# Designing a minibinder for a MoaD/ThiS family protein

The target is a MoaD/ThiS family protein from Thermoprotei.

Target sequence: MSPRPVVVEVRGRRGDYHVATLLKWLEELREFLEEELGRRLEVRFVEEDVEYPLLLVDGKLIFEGLPGEEGYLIELIRSSAEG

Starting binder: DNSGKPLTPKQRKHVILALKALRGRARQKSAEAAAAAAETIDRIKAIAADPDSGITIGEMGGLLEELLEILRPYMTPEEYEESLGRFERALAAN

Co-folded model of the target and the binder:
């Protein structure tokens, strides 16, 4: 049986600069993270009227706002998906 | 044994991402750790990003080992092995 994908969800306002940055980073990171985790990465955007974006992994909120750099986002997703 | 082969574009990308992750981890550890590695990370990133560098897998492996030795005083043995494993996977990417 195929492993279930890791679902990474970004919630926020459409057109928000930080949301756009998160989605861009997730696309750049997709293949790298998929190979590290051994699972596919499914990225979703859910429009929500919140002051700052929310980052969820497999339904769990792991970060609010924009991580300070792309490398930190890698670590947030890896640690959350592992455990 | 692929040590004499130049890095592929995918391997270059994955080395760069692994370096960004290591920088993030170093910054979370301390300003001292981040400062100790900054110049070496930037140098290795520039080599990996330059398609004309011609750097081989073996040569990049050596540079990455040098970087990890700079950071070794700031890492637990587990963190060291995790970072090493990530670099090894990046160099084996296909």
């Amino acid at each position: 049986m195929s492993p279930r994908p890791v679902v990474v969800e970004v919630r926020g306002r459409r057109g928000d600069y930080h949301v756009a940055t998160l989605l861009k980073w997730l696309e750049e990171l997709r293949e790298f993270l998929e190979e590290e985790l051994g699972r596919r990465l499914e990225v979703r955007f859910v429009e929500e009227d919140v002051e700052y974006p929310l980052l969820l992994v497999d339904g769990k909120l792991i970060f609010e706002g924009l991580p300070g750099e792309e490398g930190y986002l890698i670590e947030l997703i890896r640690s959350s998906a592992e455990g | 044994d692929n040590s004499g082969k130049p890095l592929t574009p995918k391997q270059r990308k994955h080395v760069i991402l692994a370096l960004k992750a290591l920088r993030g981890r170093a910054r979370q550890k301390s300003a001292e750790a981040a400062a100790a590695a900054a110049e070496t990370i930037d140098r290795i990133k520039a080599i990996a990003a330059d398609p004309d560098s011609g750097i081989t897998i073996g040569e990049m492996g050596g540079l990455l080992e040098e970087l990890l030795e700079i950071l070794r005083p700031y890492m637990t043995p587990e963190e060291y092995e995790e970072s090493l494993g990530r670099f090894e996977r990046a160099l084996a990417a296909n």

All structures and binding changes here are computational predictions, not experimental observations.

## Variant 1

Q: Is L17F, in the binder's first helix, a neutral change for binding?

A: Yes, it is predicted to be about neutral, so the starting design remains the reference, the best so far. The ring keeps leucine's contacts with target L29 and F32 but trades I74 for E28. Binder K13 loses its hydrogen bond to the target's E28 backbone.

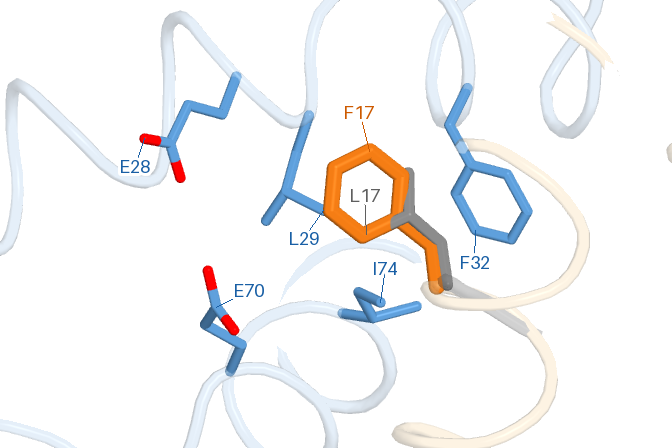
L17F near target E28, L29, F32 and I74, with the old side chain gray, the new one orange and target residues blue. Here and below, any dashes link polar atoms that lie close in one sampled model; the text goes by what most predictions agree on, which may be fewer bonds.

## Variant 2

Q: Is H14K, in the same helix, an upgrade?

A: No, a large predicted downgrade. Histidine rests against target E31 and F32, whereas lysine only forms a salt bridge with E35. Binder K10 and K13 also lose contacts, though R86 and R89 gain some with target E36. Charge pairing apparently cannot replace the lost packing.

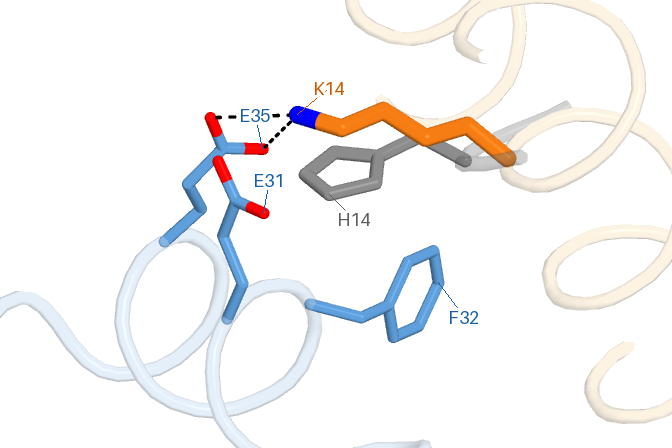
H14K with target E31, F32 and E35.

## Variant 3

Q: Is there any binding benefit from K13I?

A: None; it is predicted to be a serious liability. Lysine hydrogen-bonds to the target's E28 backbone, while isoleucine makes no lasting contact. Variant 1 lost that bond harmlessly, so the contacts do not explain the size of this drop.

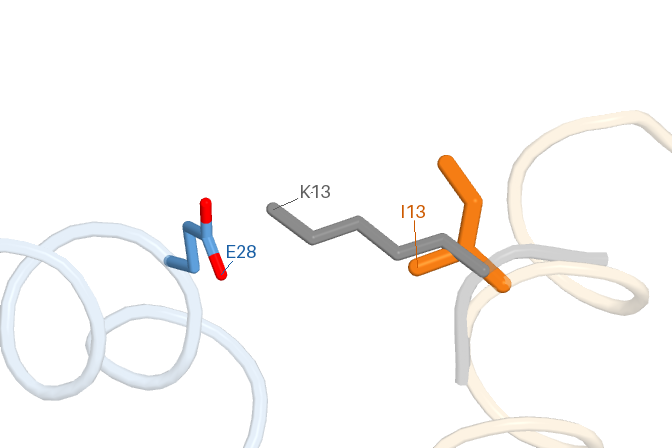
K13I with target E28.

## Variant 4

Q: Does H14W/L17F make this a weaker binder?

A: No, it is predicted to be stronger, and it becomes the reference. Tryptophan keeps histidine's contacts with target E31 and F32 and extends to E35, while F17 sits as in variant 1. Since L17F alone is neutral, the broader ring at 14 probably supplies the gain, at least alongside F17, despite lost contacts from binder K10 and K13.

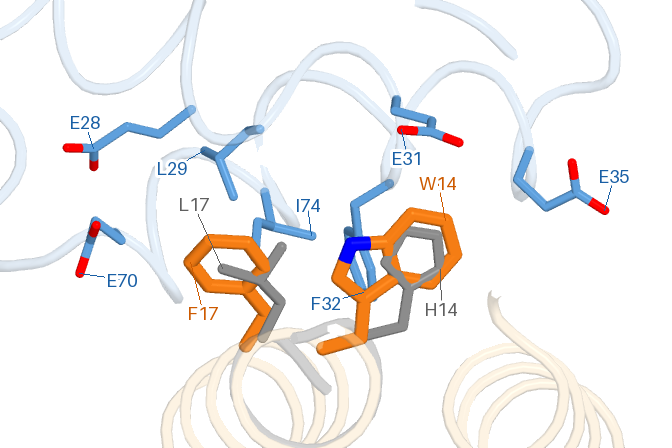
H14W/L17F with target E28, L29, E31, F32 and E35.

## Variant 5

Q: Is R86M, in the binder's fourth helix, deleterious to binding?

A: No, it is computed to be advantageous and is carried forward. Arginine touches target F32 and pairs with E36 and E75, but lies near the positive R78. Methionine nestles against F32 and E36, plausibly relieving that repulsion. Binder A18, R25 and R89 also gain contacts, with R89 taking over the salt bridge to target E36.

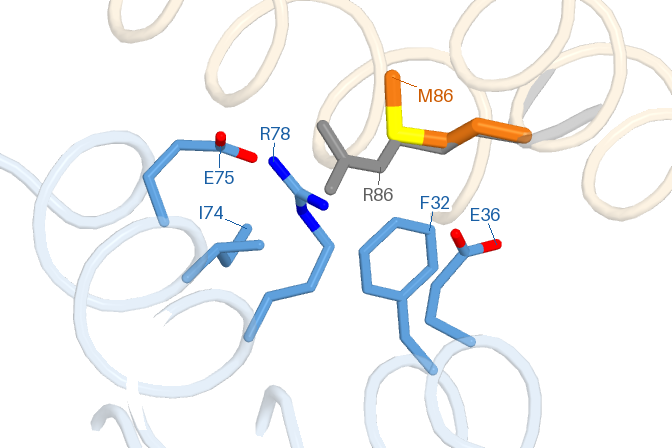
R86M with target F32, E36, E75 and R78.

## Variant 6

Q: Does the E82D variant bind more tightly than the reference?

A: No, about as tightly in the prediction, so the reference stands. Aspartate is shorter than glutamate but still forms the salt bridge to target R78.

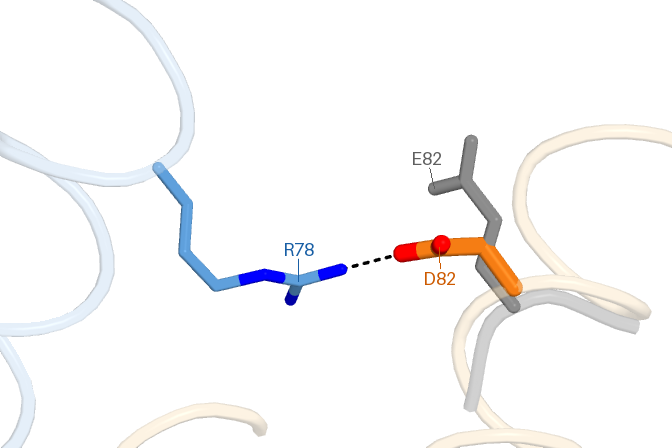
E82D with target R78.

## Variant 7

Q: Is M86A neutral as far as binding goes?

A: No, it is predicted to be detrimental. Methionine covers target F32 and E36, while alanine only grazes E36. An uncharged residue here evidently also needs reach.

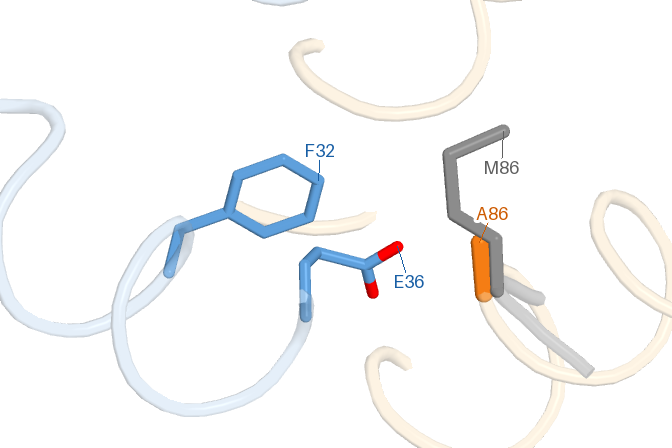
M86A with target F32 and E36.

## Variant 8

Q: Is M86Q an upgrade?

A: No, more of a predicted sidegrade, and M86 stays. Glutamine preserves the contacts with target F32 and E36 and adds a hydrogen bond to E36. This suggests that length without positive charge matters more than hydrophobicity.

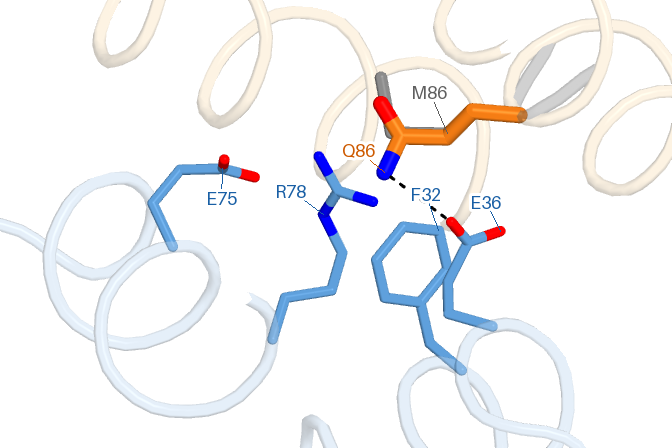
M86Q with target F32, E36, E75 and R78.

## Variant 9

Q: Does W14R bring any binding benefit?

A: None; it is a predicted liability. Arginine still lies against target E31 and F32 and forms salt bridges with E31 and E35, but loses tryptophan's packing against E35. Even among these acids, a broad ring seems more valuable than a positive charge.

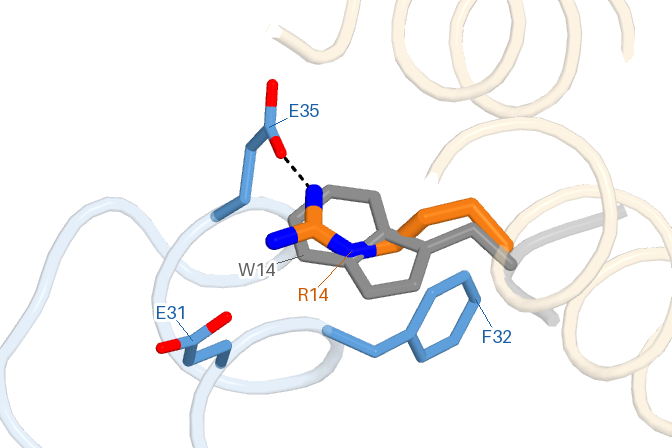
W14R with target E31, F32 and E35.

## Variant 10

Q: Does R23L/R25Y, in the first helix, weaken binding?

A: Yes, the modelled binding is weaker. L23 gives up arginine's salt bridge to target E69. Y25 still touches target E75 but no longer pairs with its charge, and binder E82 loses its bridge to target R78. Lost charge pairing may be responsible, but neither edit is tested alone.

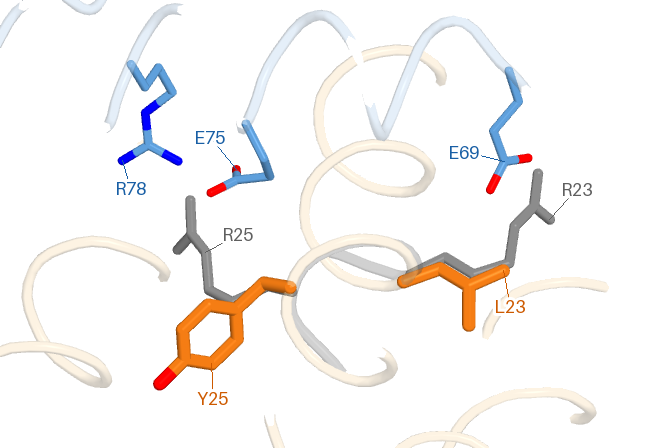
R23L/R25Y with target E69, E75 and R78.

## Variant 11

Q: Is A18N deleterious to binding?

A: Yes, it is predicted to be. Both residues touch target F32, but with asparagine, binder M86 loses target F32 and E36, and binder F17 loses target E28. New polar contacts from binder K10, W14 and Q28 do not compensate. The larger, polar side chain may disturb the fit around F32.

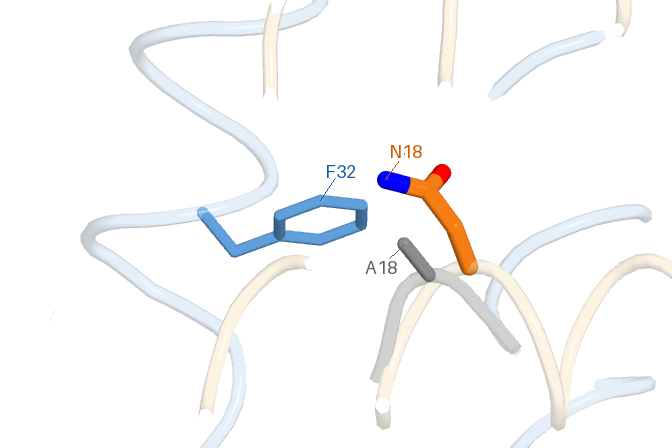
A18N with target F32.

## Variant 12

Q: Does the binder hold the target more tightly with Q28N?

A: No, predicted binding is about equal, and the edit is dropped. Either amide merely brushes target Y72, so little seems to be at stake.

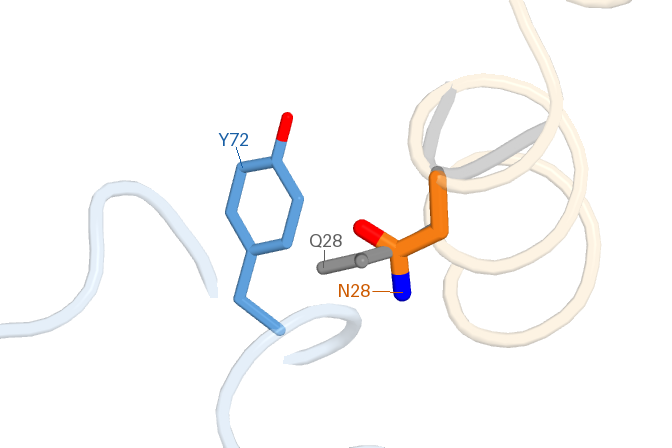
Q28N with target Y72.

## Variant 13

Q: Is W14Y a neutral change?

A: No, it is computed to be detrimental. Tyrosine keeps tryptophan's contacts with target E31, F32 and E35 and hydrogen-bonds to E31. However, binder F17, A18 and R89 lose packing against target E28, F32 and E35, respectively. The cost may lie in these surrounding losses.

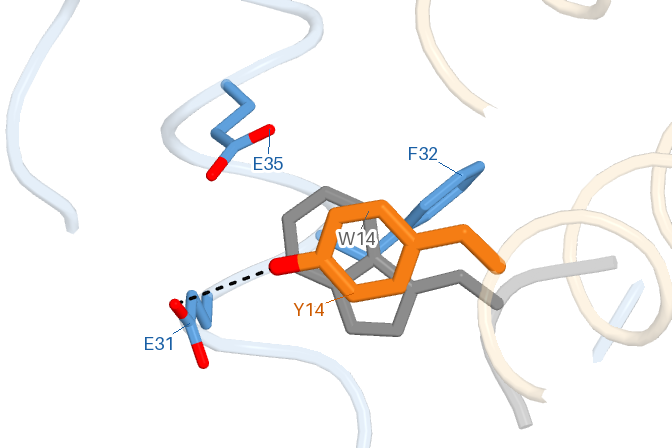
W14Y with target E31, F32 and E35.

## Variant 14

Q: Is K10E/K20Y an upgrade?

A: No, a steep predicted downgrade. At binder position 10, a salt bridge to target E31 becomes a meeting of like charges. At 20, the bridge to target E70 gives way to glancing contact with E70 and G71. Both edits plausibly suit this acidic surface poorly, though their effects cannot be separated.

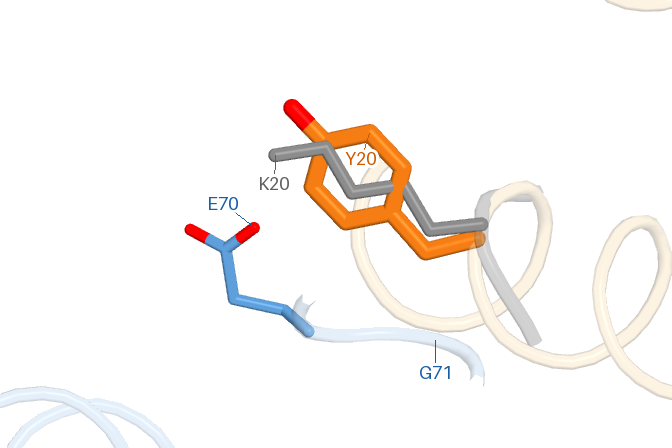
K20Y with target E70 and G71.

## Variant 15

Q: Is there any binding benefit from W14V/R27K?

A: None; the predicted loss is large. Valine touches target F32 but, unlike tryptophan, misses E31 and E35. K27 retains arginine's salt bridge to target E69. The lost coverage at 14 is the likelier cause, although it is not isolated.

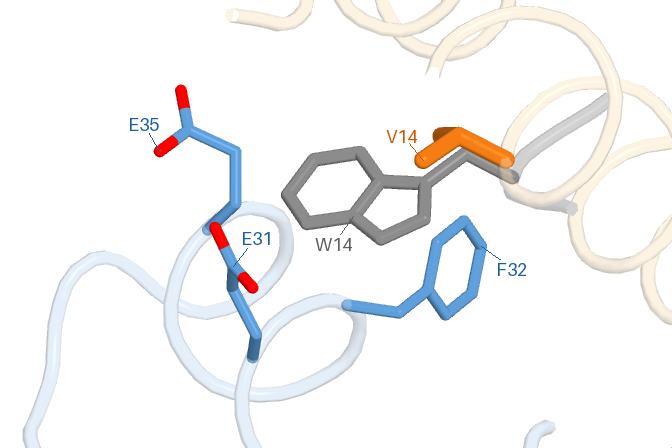
W14V with target E31, F32 and E35.

## Variant 16

Q: Does G24V, in the first helix, make this a weaker binder?

A: No, it is predicted to be stronger, and it becomes the reference. Glycine makes no lasting contact, whereas valine fits against target G71, Y72 and E75. It probably fills unused space, helped by the lack of a side chain on G71.

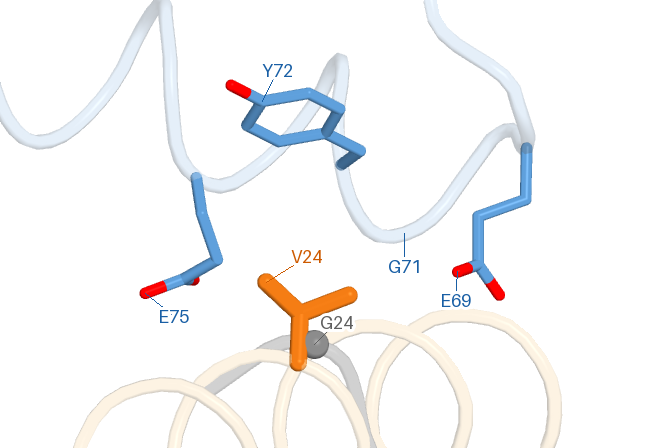
G24V with target G71, Y72 and E75.

## Variant 17

Q: Is R25Q deleterious to binding?

A: No, it is predicted to be neutral, and R25 stays. Glutamine still lies against target E75, exchanging the salt bridge for a hydrogen bond. It no longer touches target R78, which binder M86 now meets. Relief from repulsion with R78 may offset the lost attraction.

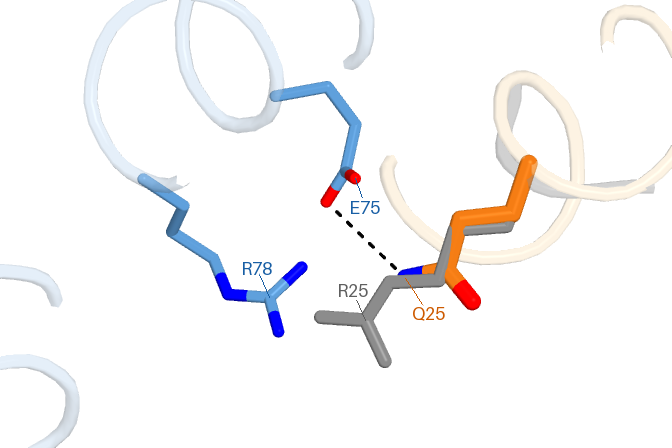
R25Q with target E75 and R78.

## Variant 18

Q: Does M86R/R89Y, in the fourth helix, bind more tightly than the reference?

A: No, it is predicted to bind far less tightly. In the reference, M86 covers target F32 and E36, while R89 touches E35 and pairs with E36. The variant cannot be placed reliably on the target, so its contacts are unknown and neither edit can be singled out.

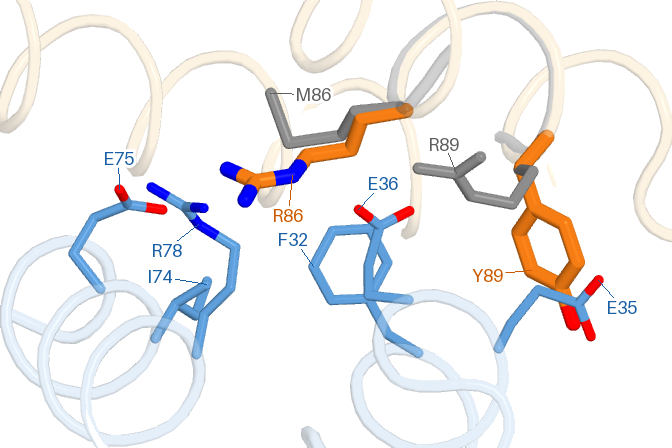
M86R/R89Y laid onto the earlier design's pose, with target F32, E35, E36 and R78.

## Variant 19

Q: Is W14F/V24I neutral as far as binding goes?

A: Yes, about neutral in the prediction, so the reference stands. F14 keeps target E31 and F32 but loses E35. I24 adds target E69 to valine's contacts, while binder R25 loses its packing against target R78. The edits may each be harmless or may cancel out.

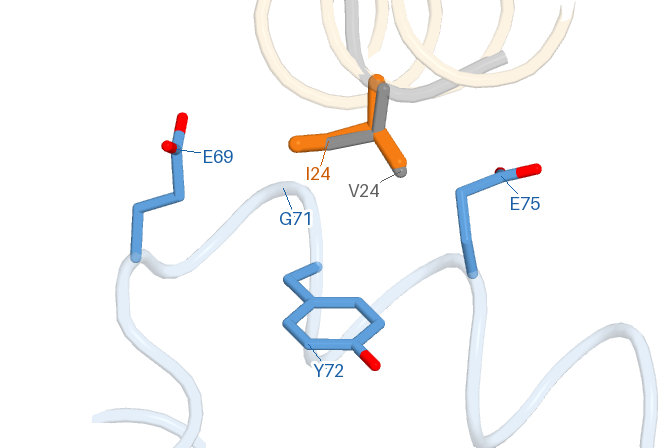
V24I with target E69, G71, Y72 and E75.

## The final design

The best design is variant 16, carrying H14W/L17F/G24V/R86M. It is predicted to bind far better than the start, with a confidently modelled interface.

Final binder: DNSGKPLTPKQRKWVIFALKALRVRARQKSAEAAAAAAETIDRIKAIAADPDSGITIGEMGGLLEELLEILRPYMTPEEYEESLGMFERALAAN

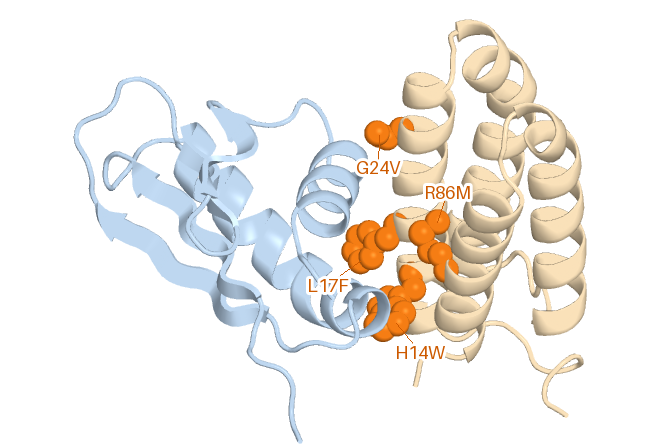
The final complex, with the target pale blue, the binder pale orange and side chains that differ from the start as orange spheres.

## What this target wants

The predictions favor close packing around target F32. Binder position 14 does best with tryptophan, though phenylalanine holds up alongside I24. Position 17 accepts leucine or phenylalanine, 18 prefers alanine to asparagine, and 86 wants a long, uncharged residue such as methionine or glutamine. Further along the first helix, A21 meets target I74 and E75, and valine at 24 covers G71 and Y72.

Around this packing, the favored design pairs binder K10, K20, R27 and R89 with target E31, E70, E69 and E36, respectively. Position 25 can engage target E75 through arginine or glutamine.

The predictions argue against lysine, arginine or tyrosine at 14, isoleucine at 13, and alanine or arginine at 86. Paired edits also caution against valine at 14 and against removing the positive charges that face the target's glutamates. An added salt bridge or hydrogen bond is generally a poor exchange for lost packing.